Nanobody Variants Against a Ktedonobacterales SH3 Domain-Containing Protein

The surface this nanobody covers is made of several strands, their neighbouring loops and a short stretch of helix, with nonpolar side chains lying among polar and charged ones. It belongs to an SH3 domain-containing protein from Ktedonobacterales, and the sequence shown may be one domain of that protein.

Target: MNRPQADPRRTCHVTKDYQASSPDPISVEAYESFAVSEKRSAWEDNPAWIWVWCTDQRGKSGWMPKNIIHMDADTKVGMTSSAYNAIELTVTVGQKLTIEHEESGWYWCYDQLGNHGWVPISHVLILS

Starting nanobody: EVQLVESGGGVVQPGRSLRLSCAASGFRISDYNMHWVRQAPGKGLEWIGNIRSSGSTSYNPSLKSLVTISRDDSTNTLYLQMNSLRAEDTAIYYCAREVYSYLLNIANYRIGSWGKGTLVTVSS

All structures and binding outcomes here are predictions, with no measurements behind them. Residues are numbered sequentially along each chain, not by an antibody scheme. Each mutant is made from and compared with the current lead, the best design so far, beginning with the starting nanobody.

1. Problem: Does glycine in place of His35, in CDR1, reduce the binder's hold on the target? Solution: Yes, the predicted hold is greatly reduced. His35 rests against target Leu125, whereas the mutant cannot be placed reliably on the target. Removing the side chain may leave a gap in the interface.

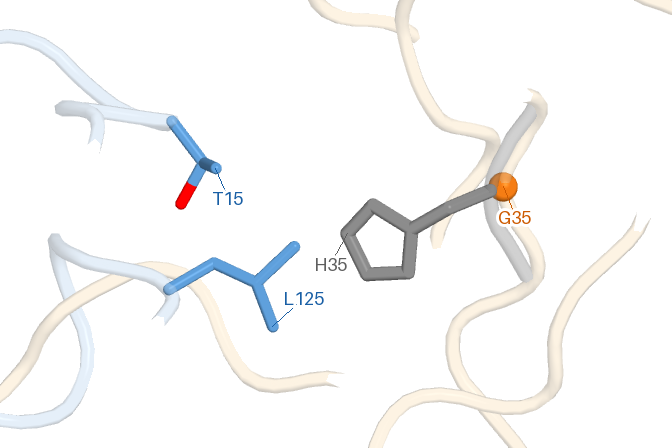
Glycine (orange) in place of His35 (gray), overlaid on the earlier design's pose, with target Thr15 and Leu125 (blue). Throughout, dashed lines are the polar contacts of just the one model drawn; a bond that most other predictions lack is treated as absent in the text.

2. Problem: Which way does affinity move with tyrosine in place of Ile106, in CDR3? Solution: Predicted affinity stays about level, and the current lead is kept. Both side chains meet target Glu102 and Tyr107. The larger, more polar tyrosine gains no new partner and loses target Arg10, while the binder's framework Leu45 parts from target Leu127.

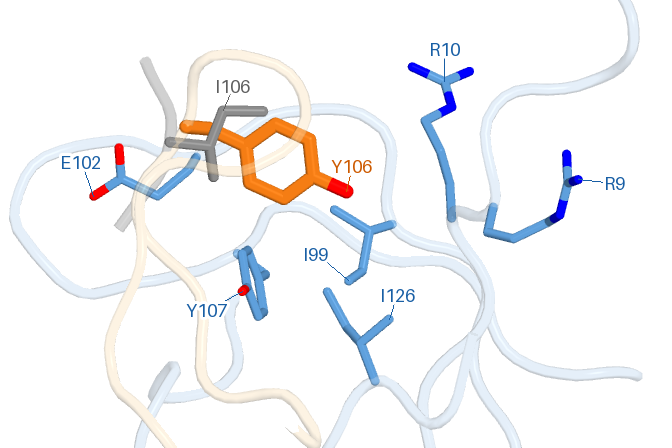
Tyrosine in place of Ile106, with target Arg10, Glu102 and Tyr107.

3. Problem: Do threonine in place of Arg28 and serine in place of Asn108 together hurt or help binding? Solution: They help predicted binding, and both enter the current lead. Position 28, in CDR1, has no lasting target contact before or after. In CDR3, Asn108 lies against target Ile126, while the smaller serine only grazes target Tyr107 and Ile126. These contacts do not explain the gain, and neither replacement can take the credit alone.

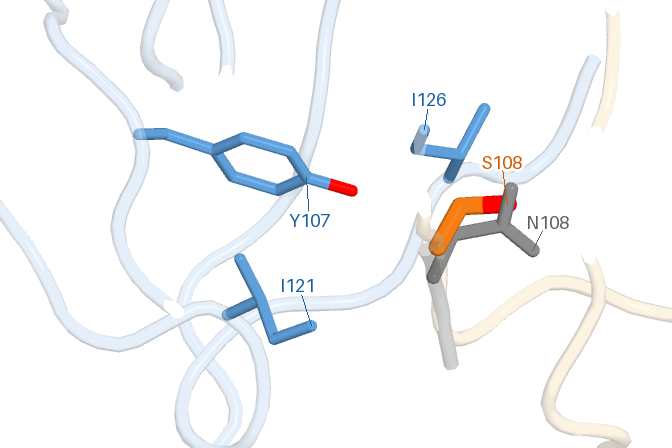
Serine in place of Asn108, with target Tyr107, Ile121 and Ile126.

4. Problem: Does phenylalanine in place of Ile106 reduce the binder's hold? Solution: No, the modelled hold becomes firmer, and the replacement is carried forward. In the design it comes from, Ile106 contacts target Glu102 and Tyr107. Phenylalanine keeps these and reaches target Arg10, Ile99 and Ile126, while the backbone of binder Ala107 gains a hydrogen bond to target Glu102. The ring probably fills this largely nonpolar patch better. Since tyrosine brings no such gain, its hydroxyl may fit poorly here.

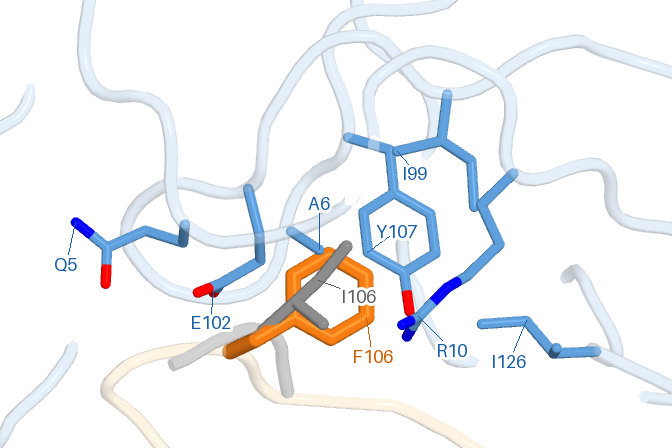
Phenylalanine in place of Ile106, with target Arg10, Ile99, Glu102, Tyr107 and Ile126.

5. Problem: In which direction does affinity move with glutamate in place of the binder's Tyr102? Solution: Computed affinity moves upward, and this mutant becomes the current lead. Neither residue at this CDR3 position touches the target consistently, so direct contacts offer no explanation. A charged side chain may suit the solvent better or alter the loop's preferred shape.

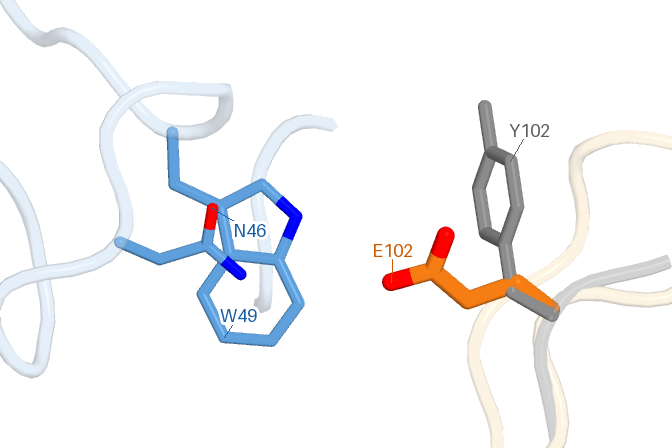
Glutamate in place of binder Tyr102, with target Asn46 and Trp49.

6. Problem: Is binding hurt or helped by tyrosine in place of Phe106 with histidine in place of Ala107? Solution: Predicted binding is hurt, and neither is kept. Histidine retains the backbone hydrogen bonds to target Glu102 and Tyr107, adds a bond to that glutamate and reaches target Trp49. Tyrosine, however, keeps only target Tyr107 among phenylalanine's partners. The lost packing plausibly outweighs the additions, though the replacements are not tested separately here.

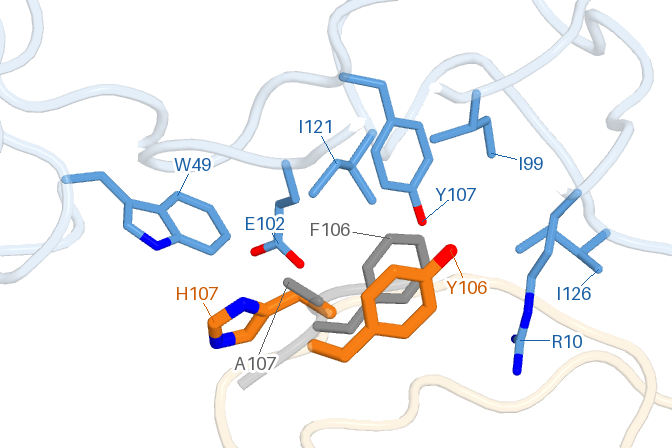
Tyrosine in place of Phe106 and histidine in place of Ala107, with target Trp49, Glu102 and Tyr107.

7. Problem: Does isoleucine in place of His35 loosen the binder's hold? Solution: Yes, the expected hold is far weaker. Histidine contacts target Leu125, but the mutant has no dependable bound arrangement to inspect. With glycine also faring badly, the site seems to need histidine's flat shape or polarity, which a branched hydrocarbon cannot supply.

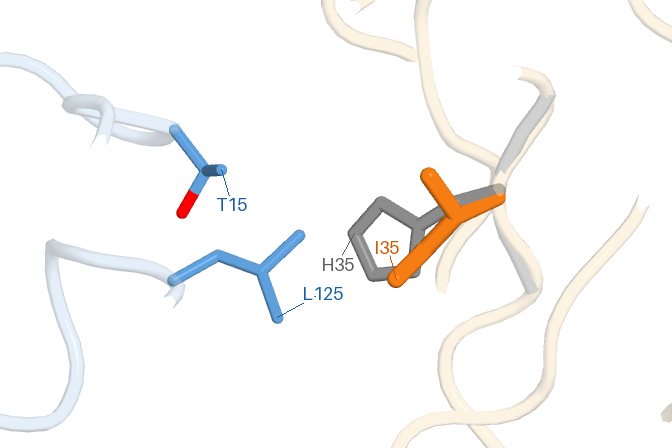
Isoleucine in place of His35, overlaid on the earlier design's pose, with target Thr15 and Leu125.

8. Problem: Where does affinity go with leucine in place of Ala107, in CDR3? Solution: Sharply downward, in the prediction. Leucine keeps the backbone hydrogen bond to target Tyr107 but loses alanine's bond and packing with target Glu102. Elsewhere, binder Tyr100 meets target Ile121, and binder Arg110 is no longer close to target Arg10. The extra bulk probably shifts the loop out of its close fit.

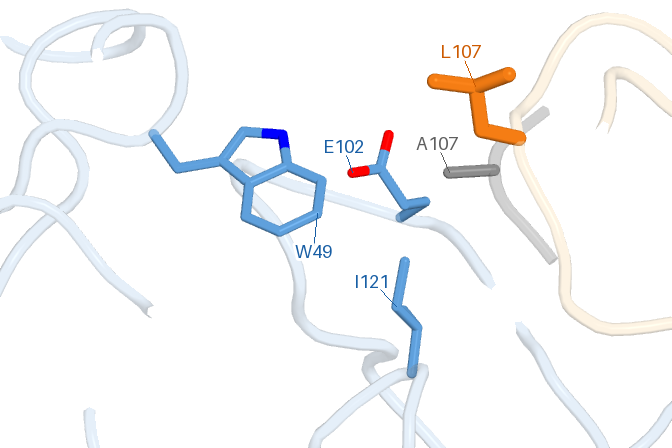
Leucine in place of Ala107, with target Trp49, Glu102 and Ile121.

9. Problem: Does tyrosine in place of Ser58, in CDR2, hurt or help binding? Solution: It hurts modelled binding. Serine hydrogen-bonds to the backbone of target Thr15 and sits against target Val93. Tyrosine merely brushes that threonine, and binder Arg52 loses its own bond to the same backbone. The rigid ring appears too bulky for this close approach.

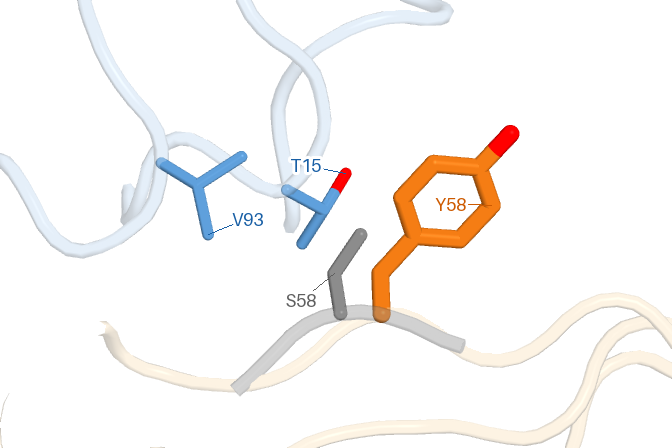
Tyrosine in place of Ser58, with target Thr15 and Val93.

10. Problem: Do arginine in place of Tyr109 and glutamate in place of Arg110, both in CDR3, reduce the hold? Solution: Yes, the predicted hold falls steeply. Glutamate turns a meeting of like charges with target Arg10 into a salt bridge, and still contacts target Ile126. Arginine at 109 keeps target Ile121 and the backbone bond with target Ile126 but loses target Ser122, while binder Val37 leaves target Leu127. The salt bridge evidently cannot offset the combined cost, which may include losing the aromatic ring.

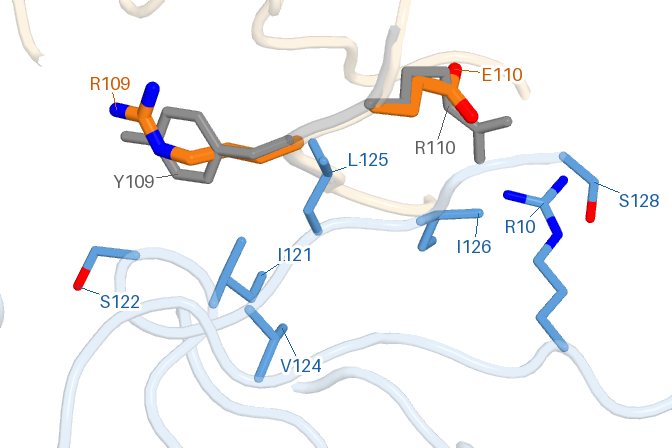
Arginine in place of Tyr109 and glutamate in place of Arg110, with target Arg10, Ile121, Ser122 and Ile126.

11. Problem: Which way does affinity move with asparagine in place of Ser108 and glutamate in place of Arg110? Solution: Computed affinity moves far downward. Asparagine regains its packing against target Ile126. Glutamate gives up arginine's packing there and only skims target Arg10, Leu125 and Ile126, with no salt bridge. Both mutants carrying this glutamate fare badly, which argues against the charge reversal, although neither isolates it.

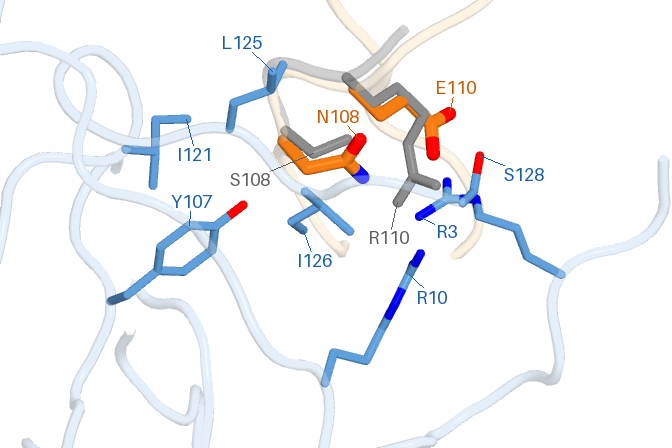
Asparagine in place of Ser108 and glutamate in place of Arg110, with target Arg10, Leu125 and Ile126.

12. Problem: Do valine in place of Ala107 and alanine in place of Tyr109 hurt or help? Solution: They hurt predicted binding severely. Valine reaches target Ile121 but loses target Glu102. Alanine at 109 makes backbone bonds to target Tyr107 and Ile126, yet lacks the ring's contact with the target helix at Ile121 and Ser122. Binder Phe106 and Arg110 also lose target Ile126, suggesting that backbone bonds cannot substitute for side-chain fit.

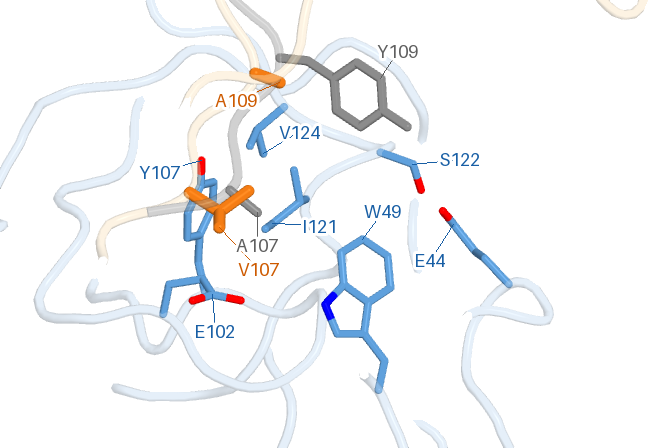
Valine in place of Ala107 and alanine in place of Tyr109, with target Glu102, Tyr107, Ile121 and Ser122.

13. Problem: Does leucine in place of Ser58 reduce the binder's hold? Solution: Yes, the modelled hold is reduced. Like tyrosine, leucine loses target Val93 and the hydrogen bond to target Thr15, and the bond from binder Arg52 goes too. Binder Trp114 gains target Leu127 and binder Arg110 separates from target Arg10, without making up the loss. The branched side chain may be awkward in this space.

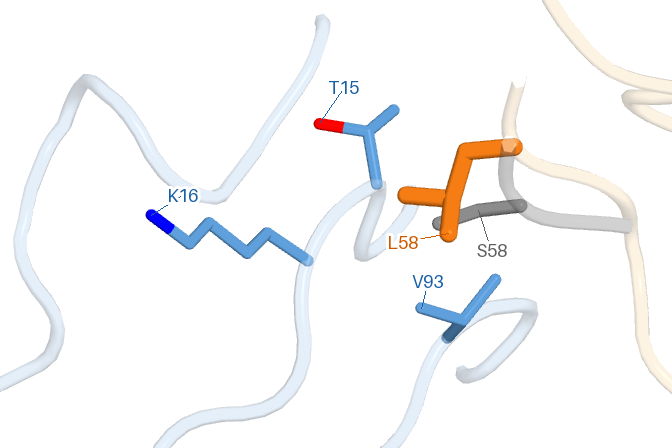
Leucine in place of Ser58, with target Thr15, Lys16 and Val93.

14. Problem: Where does affinity go with phenylalanine in place of Asn50 and leucine in place of Tyr109? Solution: Expected affinity drops a long way. In the current lead, Asn50 of CDR2 lightly touches target Thr15, while Tyr109 covers target Ile121 and Ser122. No trustworthy complex emerges for the mutant, so crowding at 50 and loss of the ring at 109 both remain possible causes.

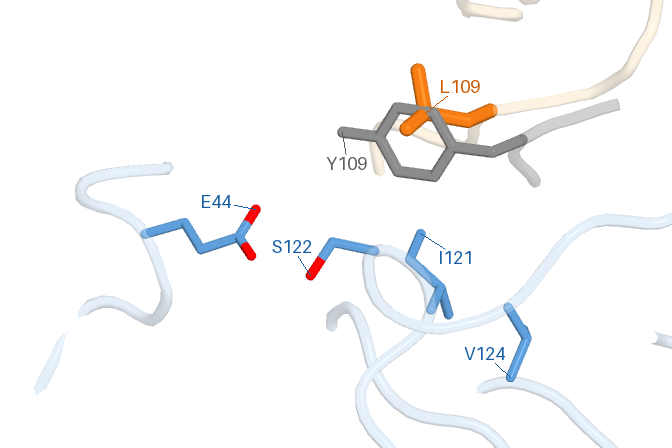
Leucine in place of Tyr109, overlaid on the earlier design's pose, with target Ile121 and Ser122.

15. Problem: Is binding hurt or helped by leucine in place of Ala107 with alanine in place of Ser108? Solution: Predicted binding is badly hurt. Leucine again loses target Glu102, while position 108 stays in only glancing contact. Binder Tyr100 trades target Trp49 for Ile121, and binder Phe106 loses target Ile126, although binder Trp47 and Leu103 gain contacts. Leucine alone causes a large fall in mutant 8, making it the likelier cause.

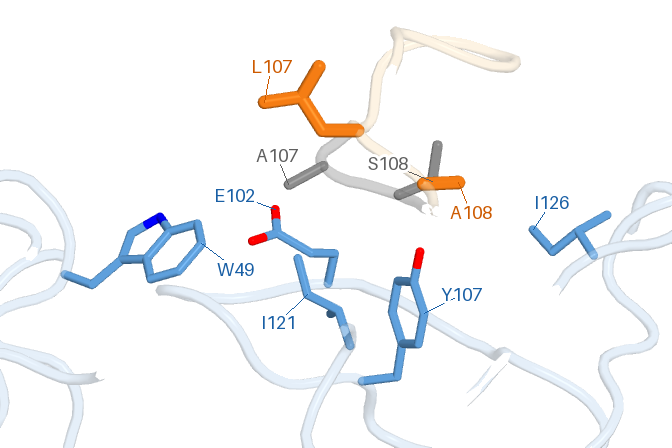
Leucine in place of Ala107 and alanine in place of Ser108, with target Trp49, Glu102, Tyr107 and Ile126.

16. Problem: Does methionine in place of Ser58 loosen the hold? Solution: No, the computed hold is about the same, and the current lead keeps serine. The hydrogen bonds from binder positions 58 and 52 to target Thr15 disappear, but methionine, unlike tyrosine and leucine, stays against target Val93. Binder Leu45, Tyr94 and Trp114 also meet target Pro4. A flexible, unbranched chain may let packing compensate for the missing bonds.

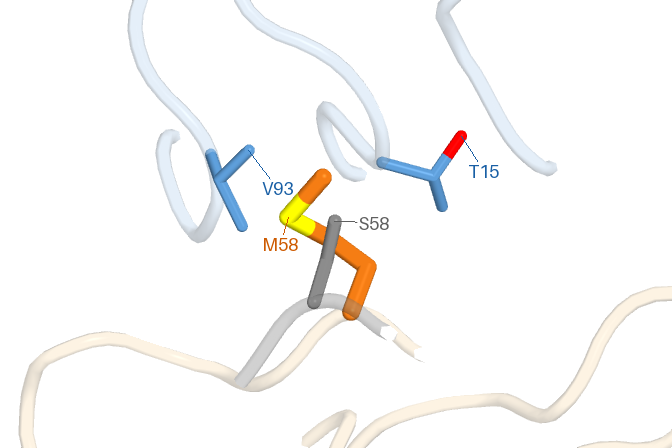
Methionine in place of Ser58, with target Thr15 and Val93.

17. Problem: In which direction does affinity move with tryptophan in place of Tyr100, in CDR3? Solution: Predicted affinity moves downward. Tryptophan keeps tyrosine's contact with target Trp49 and adds target Ile121, so the contacts leave the decline unexplained. The larger ring may strain the loop, or the hydroxyl may be missed.

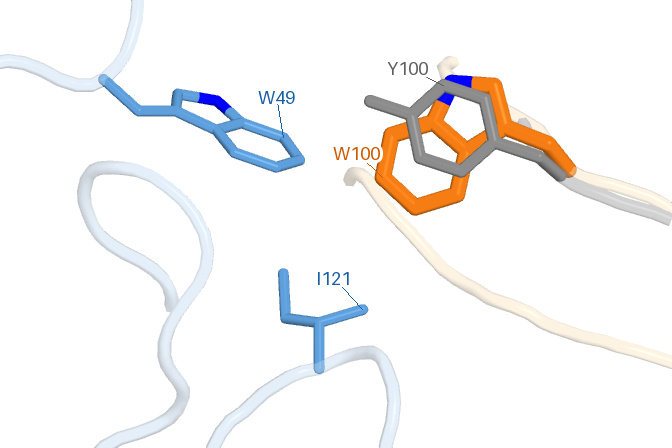
Tryptophan in place of Tyr100, with target Trp49 and Ile121.

18. Problem: Does phenylalanine in place of both His35 and Ala107 hurt or help? Solution: It greatly hurts modelled binding. The original residues meet target Leu125 and target Glu102 and Tyr107, respectively, while the mutant's placement is too uncertain to assign contacts. Single replacements at each position fare badly, so either ring could be responsible.

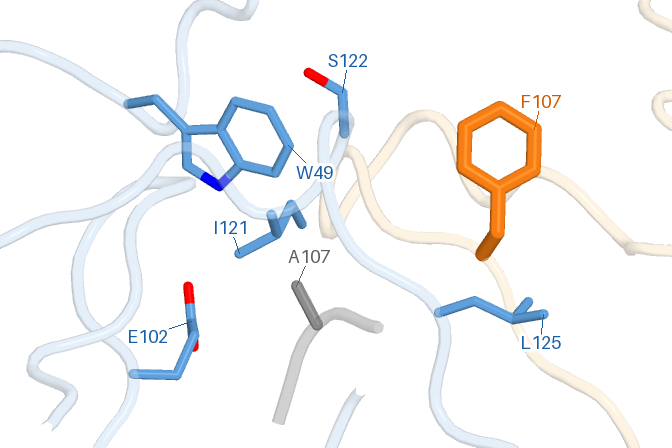
Phenylalanine in place of Ala107, overlaid on the earlier design's pose, with target Trp49, Glu102 and Ile121.

The best design overall is mutant 5, which has a confidently modelled interface and is predicted to bind far better than the start. It carries threonine in place of Arg28, glutamate in place of Tyr102, phenylalanine in place of Ile106 and serine in place of Asn108.

Final nanobody: EVQLVESGGGVVQPGRSLRLSCAASGFTISDYNMHWVRQAPGKGLEWIGNIRSSGSTSYNPSLKSLVTISRDDSTNTLYLQMNSLRAEDTAIYYCAREVYSELLNFASYRIGSWGKGTLVTVSS

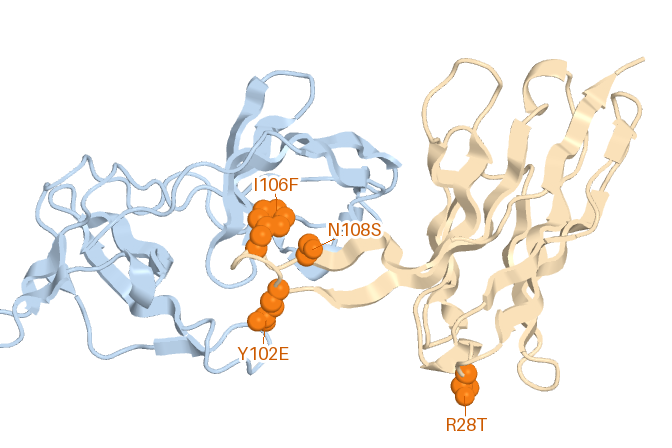
The whole final complex, with the target pale blue, the binder pale orange and side chains that differ from the start as orange spheres.

The predictions favor a binder that covers the target's nonpolar run of Leu125, Ile126 and Leu127. Binder His35, framework Val37 and Leu45, and CDR3 share this task, with binder Tyr109 and Ile111 bonding backbone to backbone with target Ile126. Within CDR3, the preference is for a nonpolar aromatic ring at 106, a small alanine at 107 that can approach target Glu102, and tyrosine over tryptophan at 100. Glutamate at binder position 102 is favored despite lacking a steady contact. Binder Thr28, Ser108, Tyr109 and Arg110 also look worth keeping, though that evidence comes only from paired replacements.

Around target Thr15 and Val93, where binder Trp47, Arg52 and Pro61 also sit, the predictions favor a small hydrogen-bonding serine at 58, with flexible methionine about equal. On the binder, they argue against tyrosine or leucine at 58, glycine or isoleucine at 35, and added bulk at 107, and against accepting a new salt bridge or contact at the expense of existing packing.